# Reading a minibinder interface with a bacterial DUF559 protein

The starting design is a helical minibinder of 74 residues that rests its second and third helices against a bacterial DUF559 domain-containing protein.

Target sequence: MRRLIPYRRDLKERAQELRKNMTLAELTLWDKIRRKATGAEFHRQVPLLDYIVDFYCHEIGLAIELDGSIHENQIIEDGLRQGRLEEKGVHFLRFTNEEVFKDIDAVIIAIEDRIEECL

Starting design: DEDDEENDPRYRLYFQFMRMFMSAVKQIQKKDPSKETEDKAFGYFQRLGAALRAGDPEEAMATIQDMYDNLLAQ

The two are predicted to dock like this:
């Protein structure tokens, strides 16, 4: 038990729904990190506080998120969301869908490097 | 909490199409590493994702075939 972050209980059902409807970029990344392939145990669509993060390792508090694009309003709200989660000890890595498509090997290396930093 | 992904037919279908698609992309990149061609291939990646999310394997296959025809078969 490394980091206990409460979450809104009604998000559990929404997270299950999102896991059944992941984008191709999310599935591409998940195929590479599932089953502790990086040495850390990630879960998909994880509720934390009032939010759901794309991938999360509870043991080291590392969230990985995929963004296709960021609009100005989404940047502000996304920054507030990230700041609130960082106050709870969550670390973030972000990649675009294009990065996952063009250079999945580099994405995995960056994830592995960040896991080492959190150990 | 987490479902058994290996028993979900959509998950297996996604990985089969993804492997075919990425194999073709690798060949396309070897033939023509230009940004223009890479951007076109990313467009097909997005189209493939939409087809698979809609549960439309015929459109998923058409996407891969169209990419082959337009970017590799020349």
């Amino acid at each position: 038990m490394r980091r206990l972050i409460p979450y809104r209980r009604d998000l559990k059902e929404r997270a299950q729904e999102l896991r059944k409807n992941m984008t191709l970029a999310e599935l591409t990344l998940w195929d590479k990190i599932r089953r502790k392939a990086t040495g850390a145990e990630f879960h998909r669509q994880v509720p934390l506080l009032d939010y759901i993060v794309d991938f999360y390792c509870h043991e080291i508090g590392l969230a990985i998120e995929l963004d296709g694009s960021i609009h100005e309003n989404q940047i502000i709200e996304d920054g507030l969301r990230q700041g609130r989660l960082e106050e709870k000890g969550v670390h973030f890595l972000r990649f675009t869908n294009e990065e996952v498509f063009k250079d999945i090997d580099a994405v995995i290396i960056a994830i592995e490097d960040r896991i080492e930093e959190c150990l | 909490d987490e479902d058994d992904e290996e028993n979900d037919p959509r998950y297996r279908l996604y990985f089969q199409f993804m492997r075919m698609f990425m194999s073709a992309v690798k060949q396309i990149q070897k033939k023509d590493p230009s940004k223009e061609t890479e951007d076109k291939a990313f467009g097909y990646f997005q189209r493939l994702g939409a087809a698979l999310r809609a549960g439309d394997p015929e459109e998923a296959m058409a996407t891969i075939q169209d990419m082959y025809d337009n970017l590799l078969a020349q």

Every structure and binding effect here is computed, a plausible estimate that no experiment has measured.

The binder's Phe21, Met22, Val25, Ala41, Phe42 and Phe45 surround target Phe101. Nearby, binder Tyr11, Tyr14, Phe15, Met18, Phe45 and Leu48 lie along the target helix bearing Leu24, Ala25, Leu27, Thr28 and Asp31. The binder's acidic first helix reaches toward target Trp30, Arg34, Arg35 and Arg44. All mutations below are in the binder, and each variant is compared with the best design so far.

## 1. Q29R

Binder Gln29, in the second helix, has no lasting contact with the target. Changing it to arginine is expected to enhance affinity, and Q29R is carried forward. The arginine donates a hydrogen bond to the backbone of target Phe101. Its longer reach may be what helps in this setting, although a new bond is not necessarily an essential one.

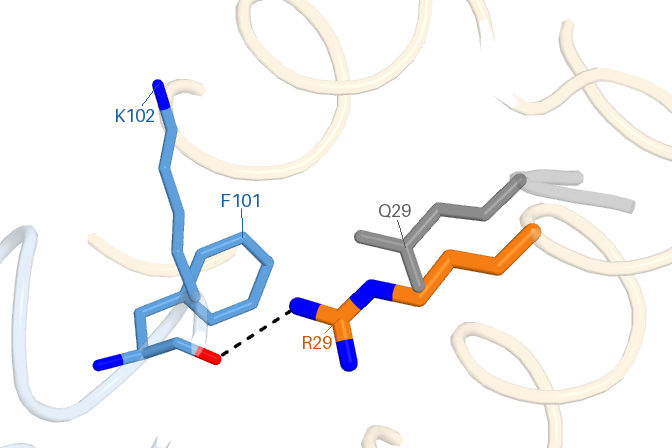
Q29R beside target Phe101 and Lys102, with the old side chain in gray, the new one in orange and target residues in blue. Throughout, dashed lines are the polar contacts of just the one model drawn; a bond that most other predictions lack is treated as absent in the text.

## 2. R10W and R29F

Both arginines become aromatic. Binder Arg10 lies against target Lys20 despite their like charges, and binder Arg29 bonds to the backbone of target Phe101. The variant ranks lower and is set aside. The tryptophan finds no steady partner, while the phenylalanine touches target Phe101 but cannot donate the hydrogen bond. Either mutation, or both, could be responsible.

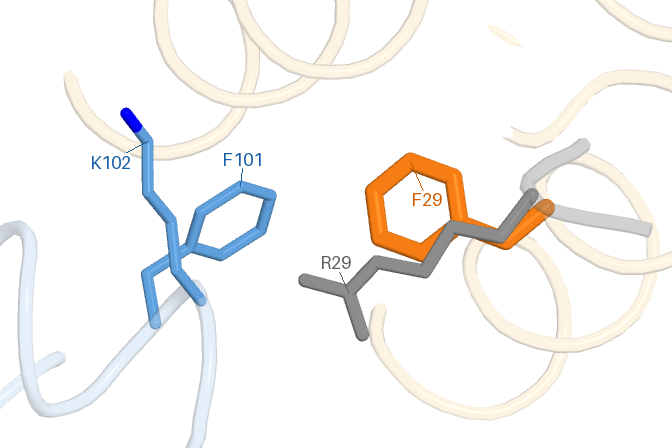
R29F near target Phe101 and Lys102.

## 3. D3L and E5W

In the binder's first helix, Asp3 has no regular partner and Glu5 forms a salt bridge with target Arg44. Replacing them with leucine and tryptophan gives a predicted loss. The leucine stays clear of the target, and the tryptophan settles against target Trp30 and Arg44. Perhaps that packing cannot repay the removal of negative charge near a basic patch, but the two effects cannot be separated.

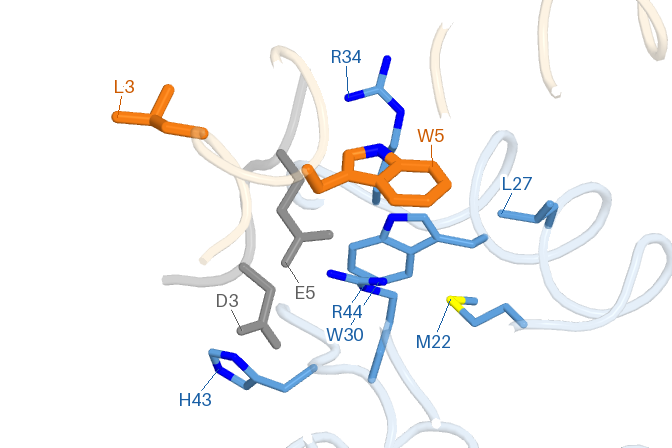
D3L and E5W, with target residues including Trp30, Arg34, His43 and Arg44.

## 4. F45I

Binder Phe45, in the third helix, spans target Leu24, Ala25 and Phe101. Isoleucine here is expected to reduce affinity greatly. The binder can no longer be placed reliably on the target, so there are no new contacts to read. A broad, flat ring probably fills this hydrophobic space in a way that a shorter, branched side chain cannot.

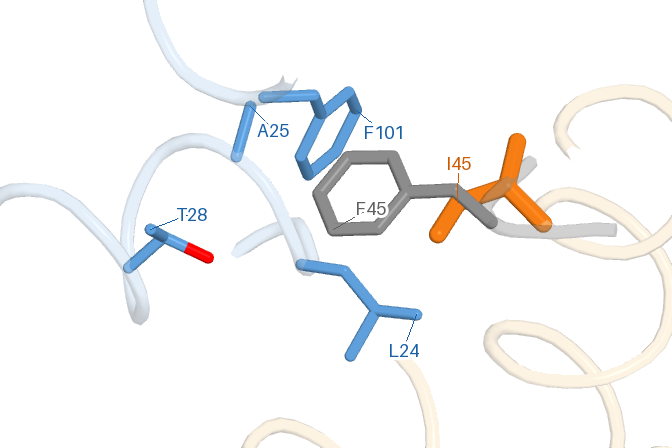
F45I with target Leu24, Ala25, Thr28 and Phe101.

## 5. D3E

Binder Asp3, which makes no persistent target contact, is lengthened to glutamate. Predicted affinity is essentially unchanged, and the aspartate stays. Glutamate also lacks a partner, as might be expected of a conservative change away from the interface. Binder Glu5 gains packing and a hydrogen bond with target Trp30, without evident benefit.

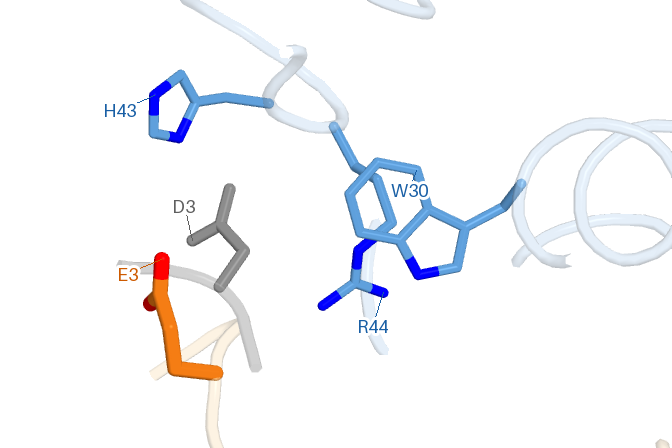
D3E with target Trp30, His43 and Arg44.

## 6. D4T and Y14N

Binder Asp4 has no settled target contact, whereas binder Tyr14 rests on target Leu27. Changing them to threonine and asparagine brings a large predicted gain, and both join Q29R in the best design so far.

The threonine remains out of contact, and the asparagine hydrogen-bonds to the backbone of target Lys20. Other contacts shift too: binder Asp8 forms a salt bridge with that lysine and binder Glu6 bonds to target Trp30, while binder Tyr11 loses its bond to target Arg44. Trading a bulky ring for a small amide may let this end of the binder sit more comfortably. D4T could also alter the first helix, so the credit belongs to the pair.

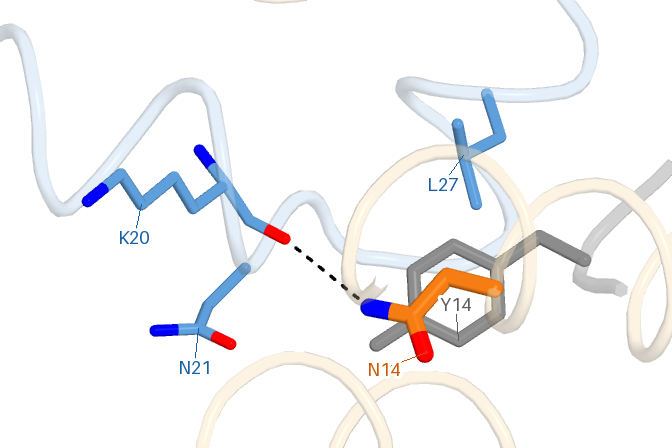
Y14N with target Lys20, Asn21 and Leu27.

## 7. L52Y

Binder Leu52 touches target Leu24 from the third helix. With tyrosine in its place, the design ranks lower. The ring reaches target Met22, Thr23, Leu24 and Leu27, so a shortage of contacts does not explain the result. It may crowd the site or bury its hydroxyl unfavorably. Touching more of the target does not guarantee a better fit.

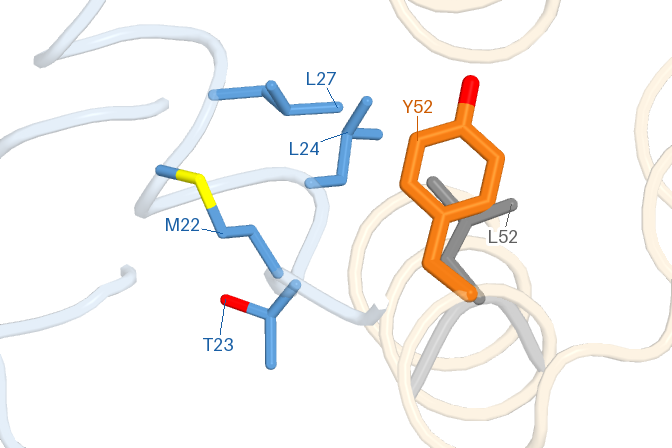
L52Y with target Met22, Thr23, Leu24 and Leu27.

## 8. R29T

Threonine replaces binder Arg29, the hydrogen-bond donor to the backbone of target Phe101. The ranking barely moves, and arginine is retained. Threonine makes no lasting target contact, but nearby packing rearranges: binder Phe21 meets target Phe101 as binder Glu38 and Ala41 leave it. This may compensate, or the backbone bond may matter little once D4T and Y14N are present.

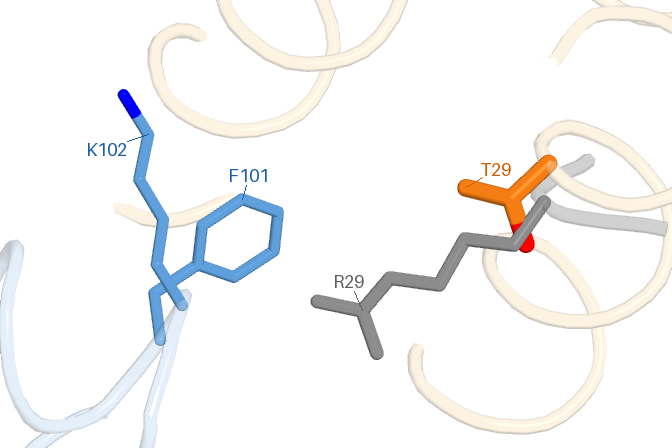
R29T beside target Phe101 and Lys102.

## 9. E38T and F45V

Binder Glu38 lies against target Phe101 and Lys102, and binder Phe45 against target Leu24, Ala25 and Phe101. Substituting threonine and valine produces a large predicted loss. No trustworthy bound arrangement emerges. The earlier F45I result makes removal of the ring a likely cause, though this variant alone cannot apportion the damage.

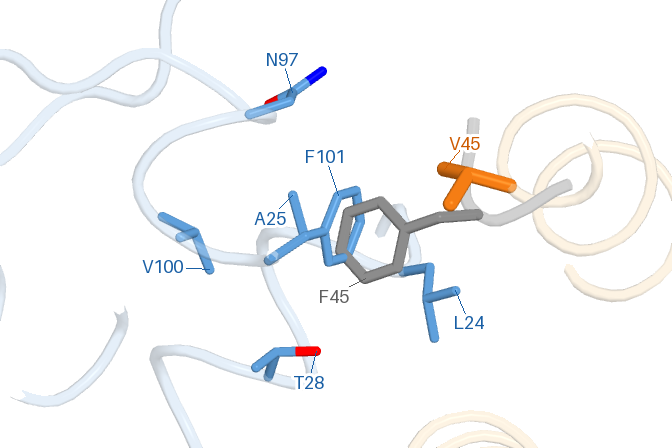
F45V, from the paired mutations, with target residues including Leu24, Ala25 and Phe101.

## 10. F45V

Now valine alone replaces binder Phe45, the link between target Leu24, Ala25 and Phe101. This variant ranks far lower, so F45V does serious harm even without E38T. Valine still touches target Phe101 but no longer reaches Leu24 or Ala25. Binder Val25 and Arg29 also lose their hold on target Phe101, which suggests that an underfilled center unsettles its surroundings.

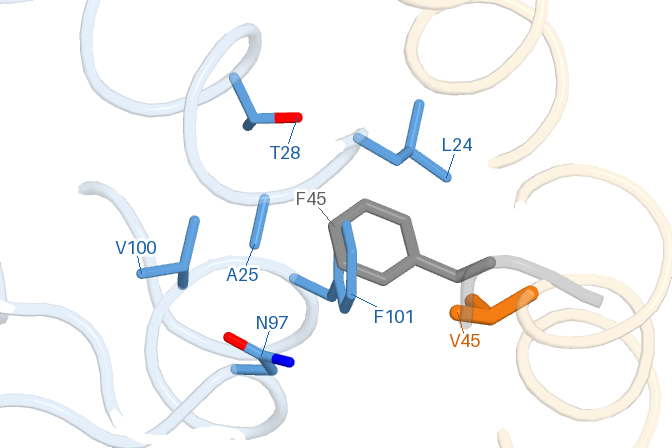
F45V alone, with target Leu24, Ala25, Thr28, Asn97, Val100 and Phe101.

## 11. F45L

Leucine takes the place of binder Phe45 amid target Leu24, Ala25 and Phe101. The mutation is expected to reduce affinity, though less severely than isoleucine or valine, and phenylalanine stays. Leucine keeps contact with target Leu24 and Phe101 but misses Ala25. It branches farther from the backbone than those two residues and suits a helix better, which may make it a closer substitute for the ring.

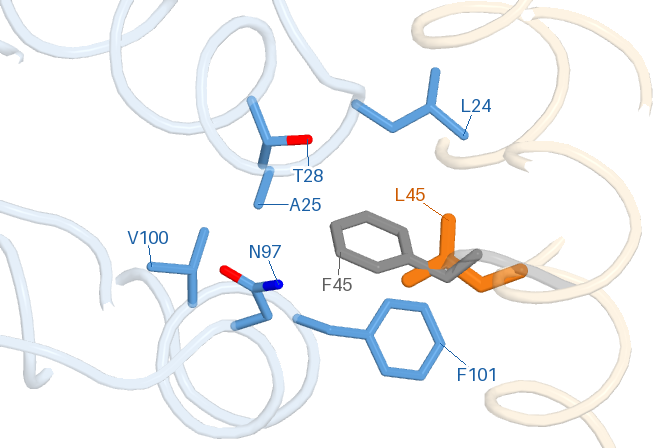
F45L among target residues including Leu24, Ala25 and Phe101.

## 12. R53Q

Binder Arg53 touches target Leu18 and Thr23, bonds to the backbone of target Asn21 and forms a salt bridge with target Glu26. Glutamine at this position yields a predicted gain, and R53Q enters the best design so far.

The glutamine stays against target Thr23 and hydrogen-bonds to the backbone of target Met22. A shorter, neutral amide may fit this loop well enough to outweigh the missing salt bridge. Distant changes could also contribute: binder Arg10 now pairs with target Glu17, and binder Glu5 moves from target Arg44 toward Gln16 and Lys20.

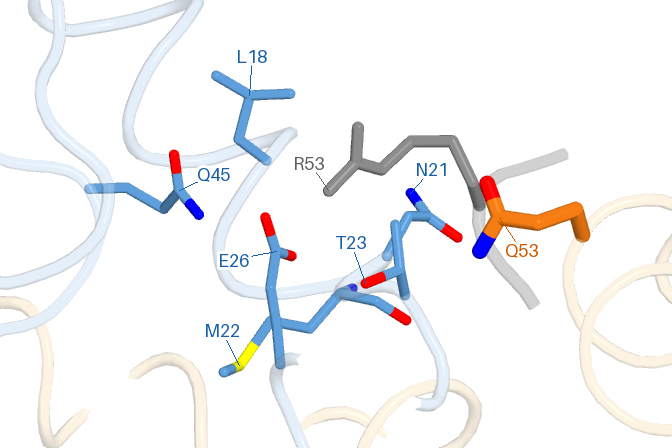
R53Q with target residues including Asn21, Met22, Thr23 and Glu26.

## 13. E6K

Binder Glu6 only grazes target Trp30, Arg34 and Arg44. Reversing its charge with lysine leaves predicted affinity about level, and the mutation is not kept. Lysine just brushes target Arg44. A positive charge near arginines might seem costly, but a loosely held side chain can probably turn toward solvent.

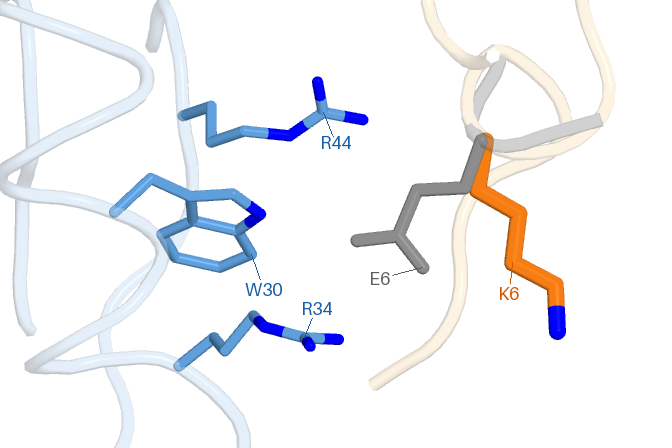
E6K with target Trp30, Arg34 and Arg44.

## 14. E2D

In the best design so far, binder Glu2 lies against target Arg19 and His43 and hydrogen-bonds to the histidine. Shortening it to aspartate makes no appreciable difference to the ranking, so glutamate remains. Aspartate maintains none of those contacts. They presumably contribute little, as is common near a mobile chain end.

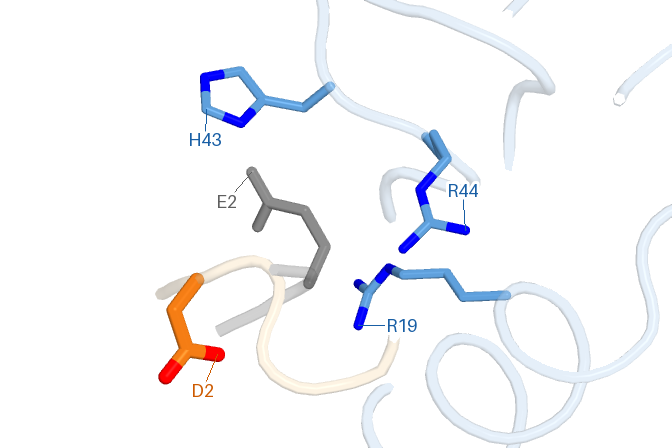
E2D with target Arg19, His43 and Arg44.

## 15. E2N

Asparagine removes the charge of binder Glu2, next to target Arg19 and His43. Neither a gain nor a loss is predicted, and the variant is not adopted. The asparagine makes only glancing contact with target His43, and binder Gln53 loses its bond to the backbone of target Met22. Neither length nor charge seems important at binder position 2, and that backbone bond may not be the whole explanation for R53Q.

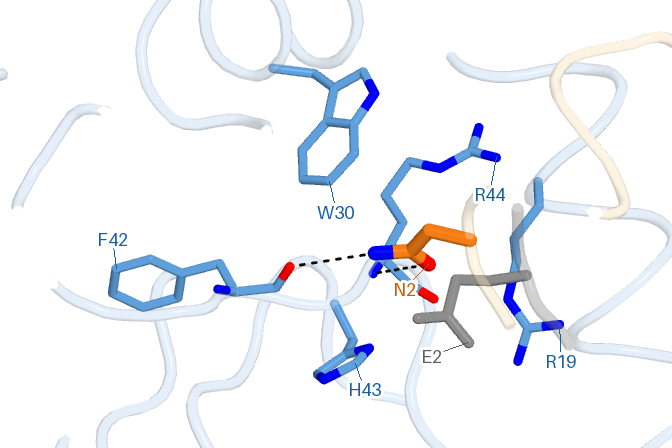
E2N with target residues including Arg19, His43 and Arg44.

## 16. F21G

Binder Phe21 is part of the cluster around target Phe101. Cutting it back to glycine is expected to reduce affinity. Glycine offers no contact, and binder Met22 and Ala41 also part from target Phe101. The likely costs are a gap in the hydrophobic pocket and a more flexible second helix.

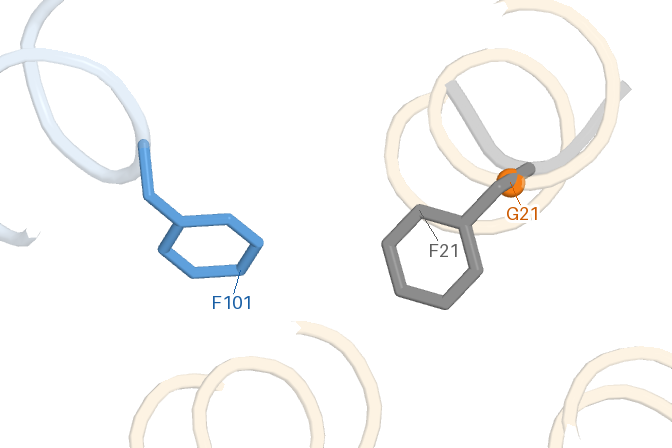
F21G beside target Phe101.

## 17. D1N

Asp1, at the binder's tip, skims target Lys12, Gln16 and Arg19. Its neutral counterpart, asparagine, ranks about equally and is not carried forward. The new residue has no stable partner. Any attraction between the aspartate and these basic neighbors was probably too fleeting to matter.

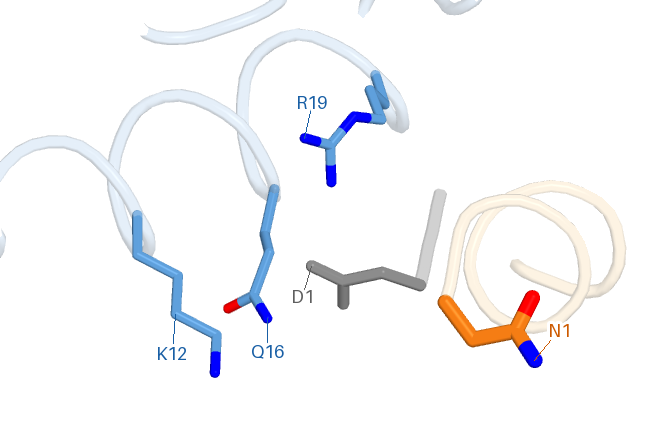
D1N with target Lys12, Gln16 and Arg19.

## 18. E6F

Phenylalanine replaces binder Glu6, on the fringe of target Trp30, Arg34 and Arg44. Expected affinity holds steady, and glutamate is kept. The ring makes only faint contact with target Arg44 and does not stack on Trp30. Together with E6K, this suggests a position too loosely engaged for its chemistry to count for much.

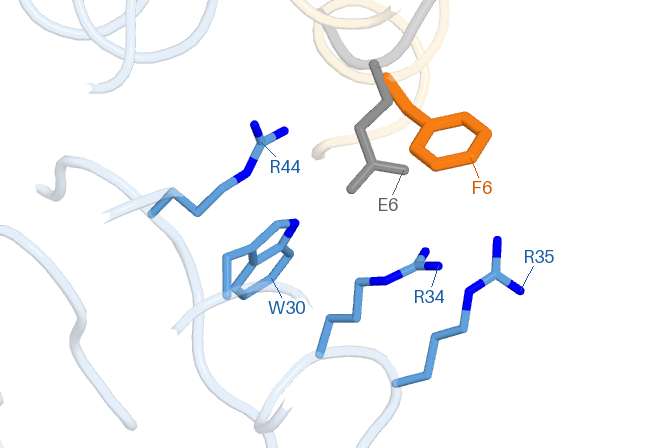
E6F with target Trp30, Arg34, Arg35 and Arg44.

## What this target wants from a binder

The best design overall is variant 12, which carries D4T, Y14N, Q29R and R53Q. It ranks far higher than the start, and its interface is predicted with confidence.

Final design: DEDTEENDPRYRLNFQFMRMFMSAVKQIRKKDPSKETEDKAFGYFQRLGAALQAGDPEEAMATIQDMYDNLLAQ

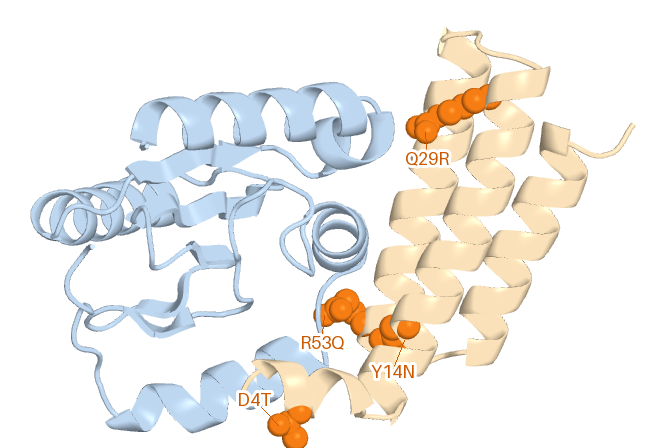
The whole final complex, with the target in pale blue, the binder in pale orange and side chains that differ from the start as orange spheres.

The predictions favor an aromatic, hydrophobic pocket around target Phe101. Binder Phe45 matters most among the positions tested, linking that residue to target Leu24 and Ala25, and binder Phe21 also contributes. Binder Met22, Val25, Ala41 and Phe42 complete the pocket, while binder Tyr11, Phe15, Met18 and Leu48 cover the neighboring target helix. Their roles rest on modelled contacts alone, since none is mutated here.

Along the target stretch from Lys20 to Thr23, the predictions favor modest polar side chains: glutamine at binder position 53, and asparagine at 14 together with threonine at 4. The backbone bond made by binder Asn14 is not among the final contacts, so the basis of that pair's benefit remains uncertain. At binder position 29, arginine ranks above glutamine, though threonine does about as well as arginine in a later background.

Binder positions 1, 2, 3 and 6 tolerate the single mutations tried, with no predicted gain. The changes to avoid are smaller aliphatic residues at binder position 45, especially valine and isoleucine, glycine at 21, and tyrosine in place of leucine at 52. The predictions also disfavor trading charged residues at the binder's rim for bulky hydrophobic ones, at least in the pairs R10W with R29F and D3L with E5W.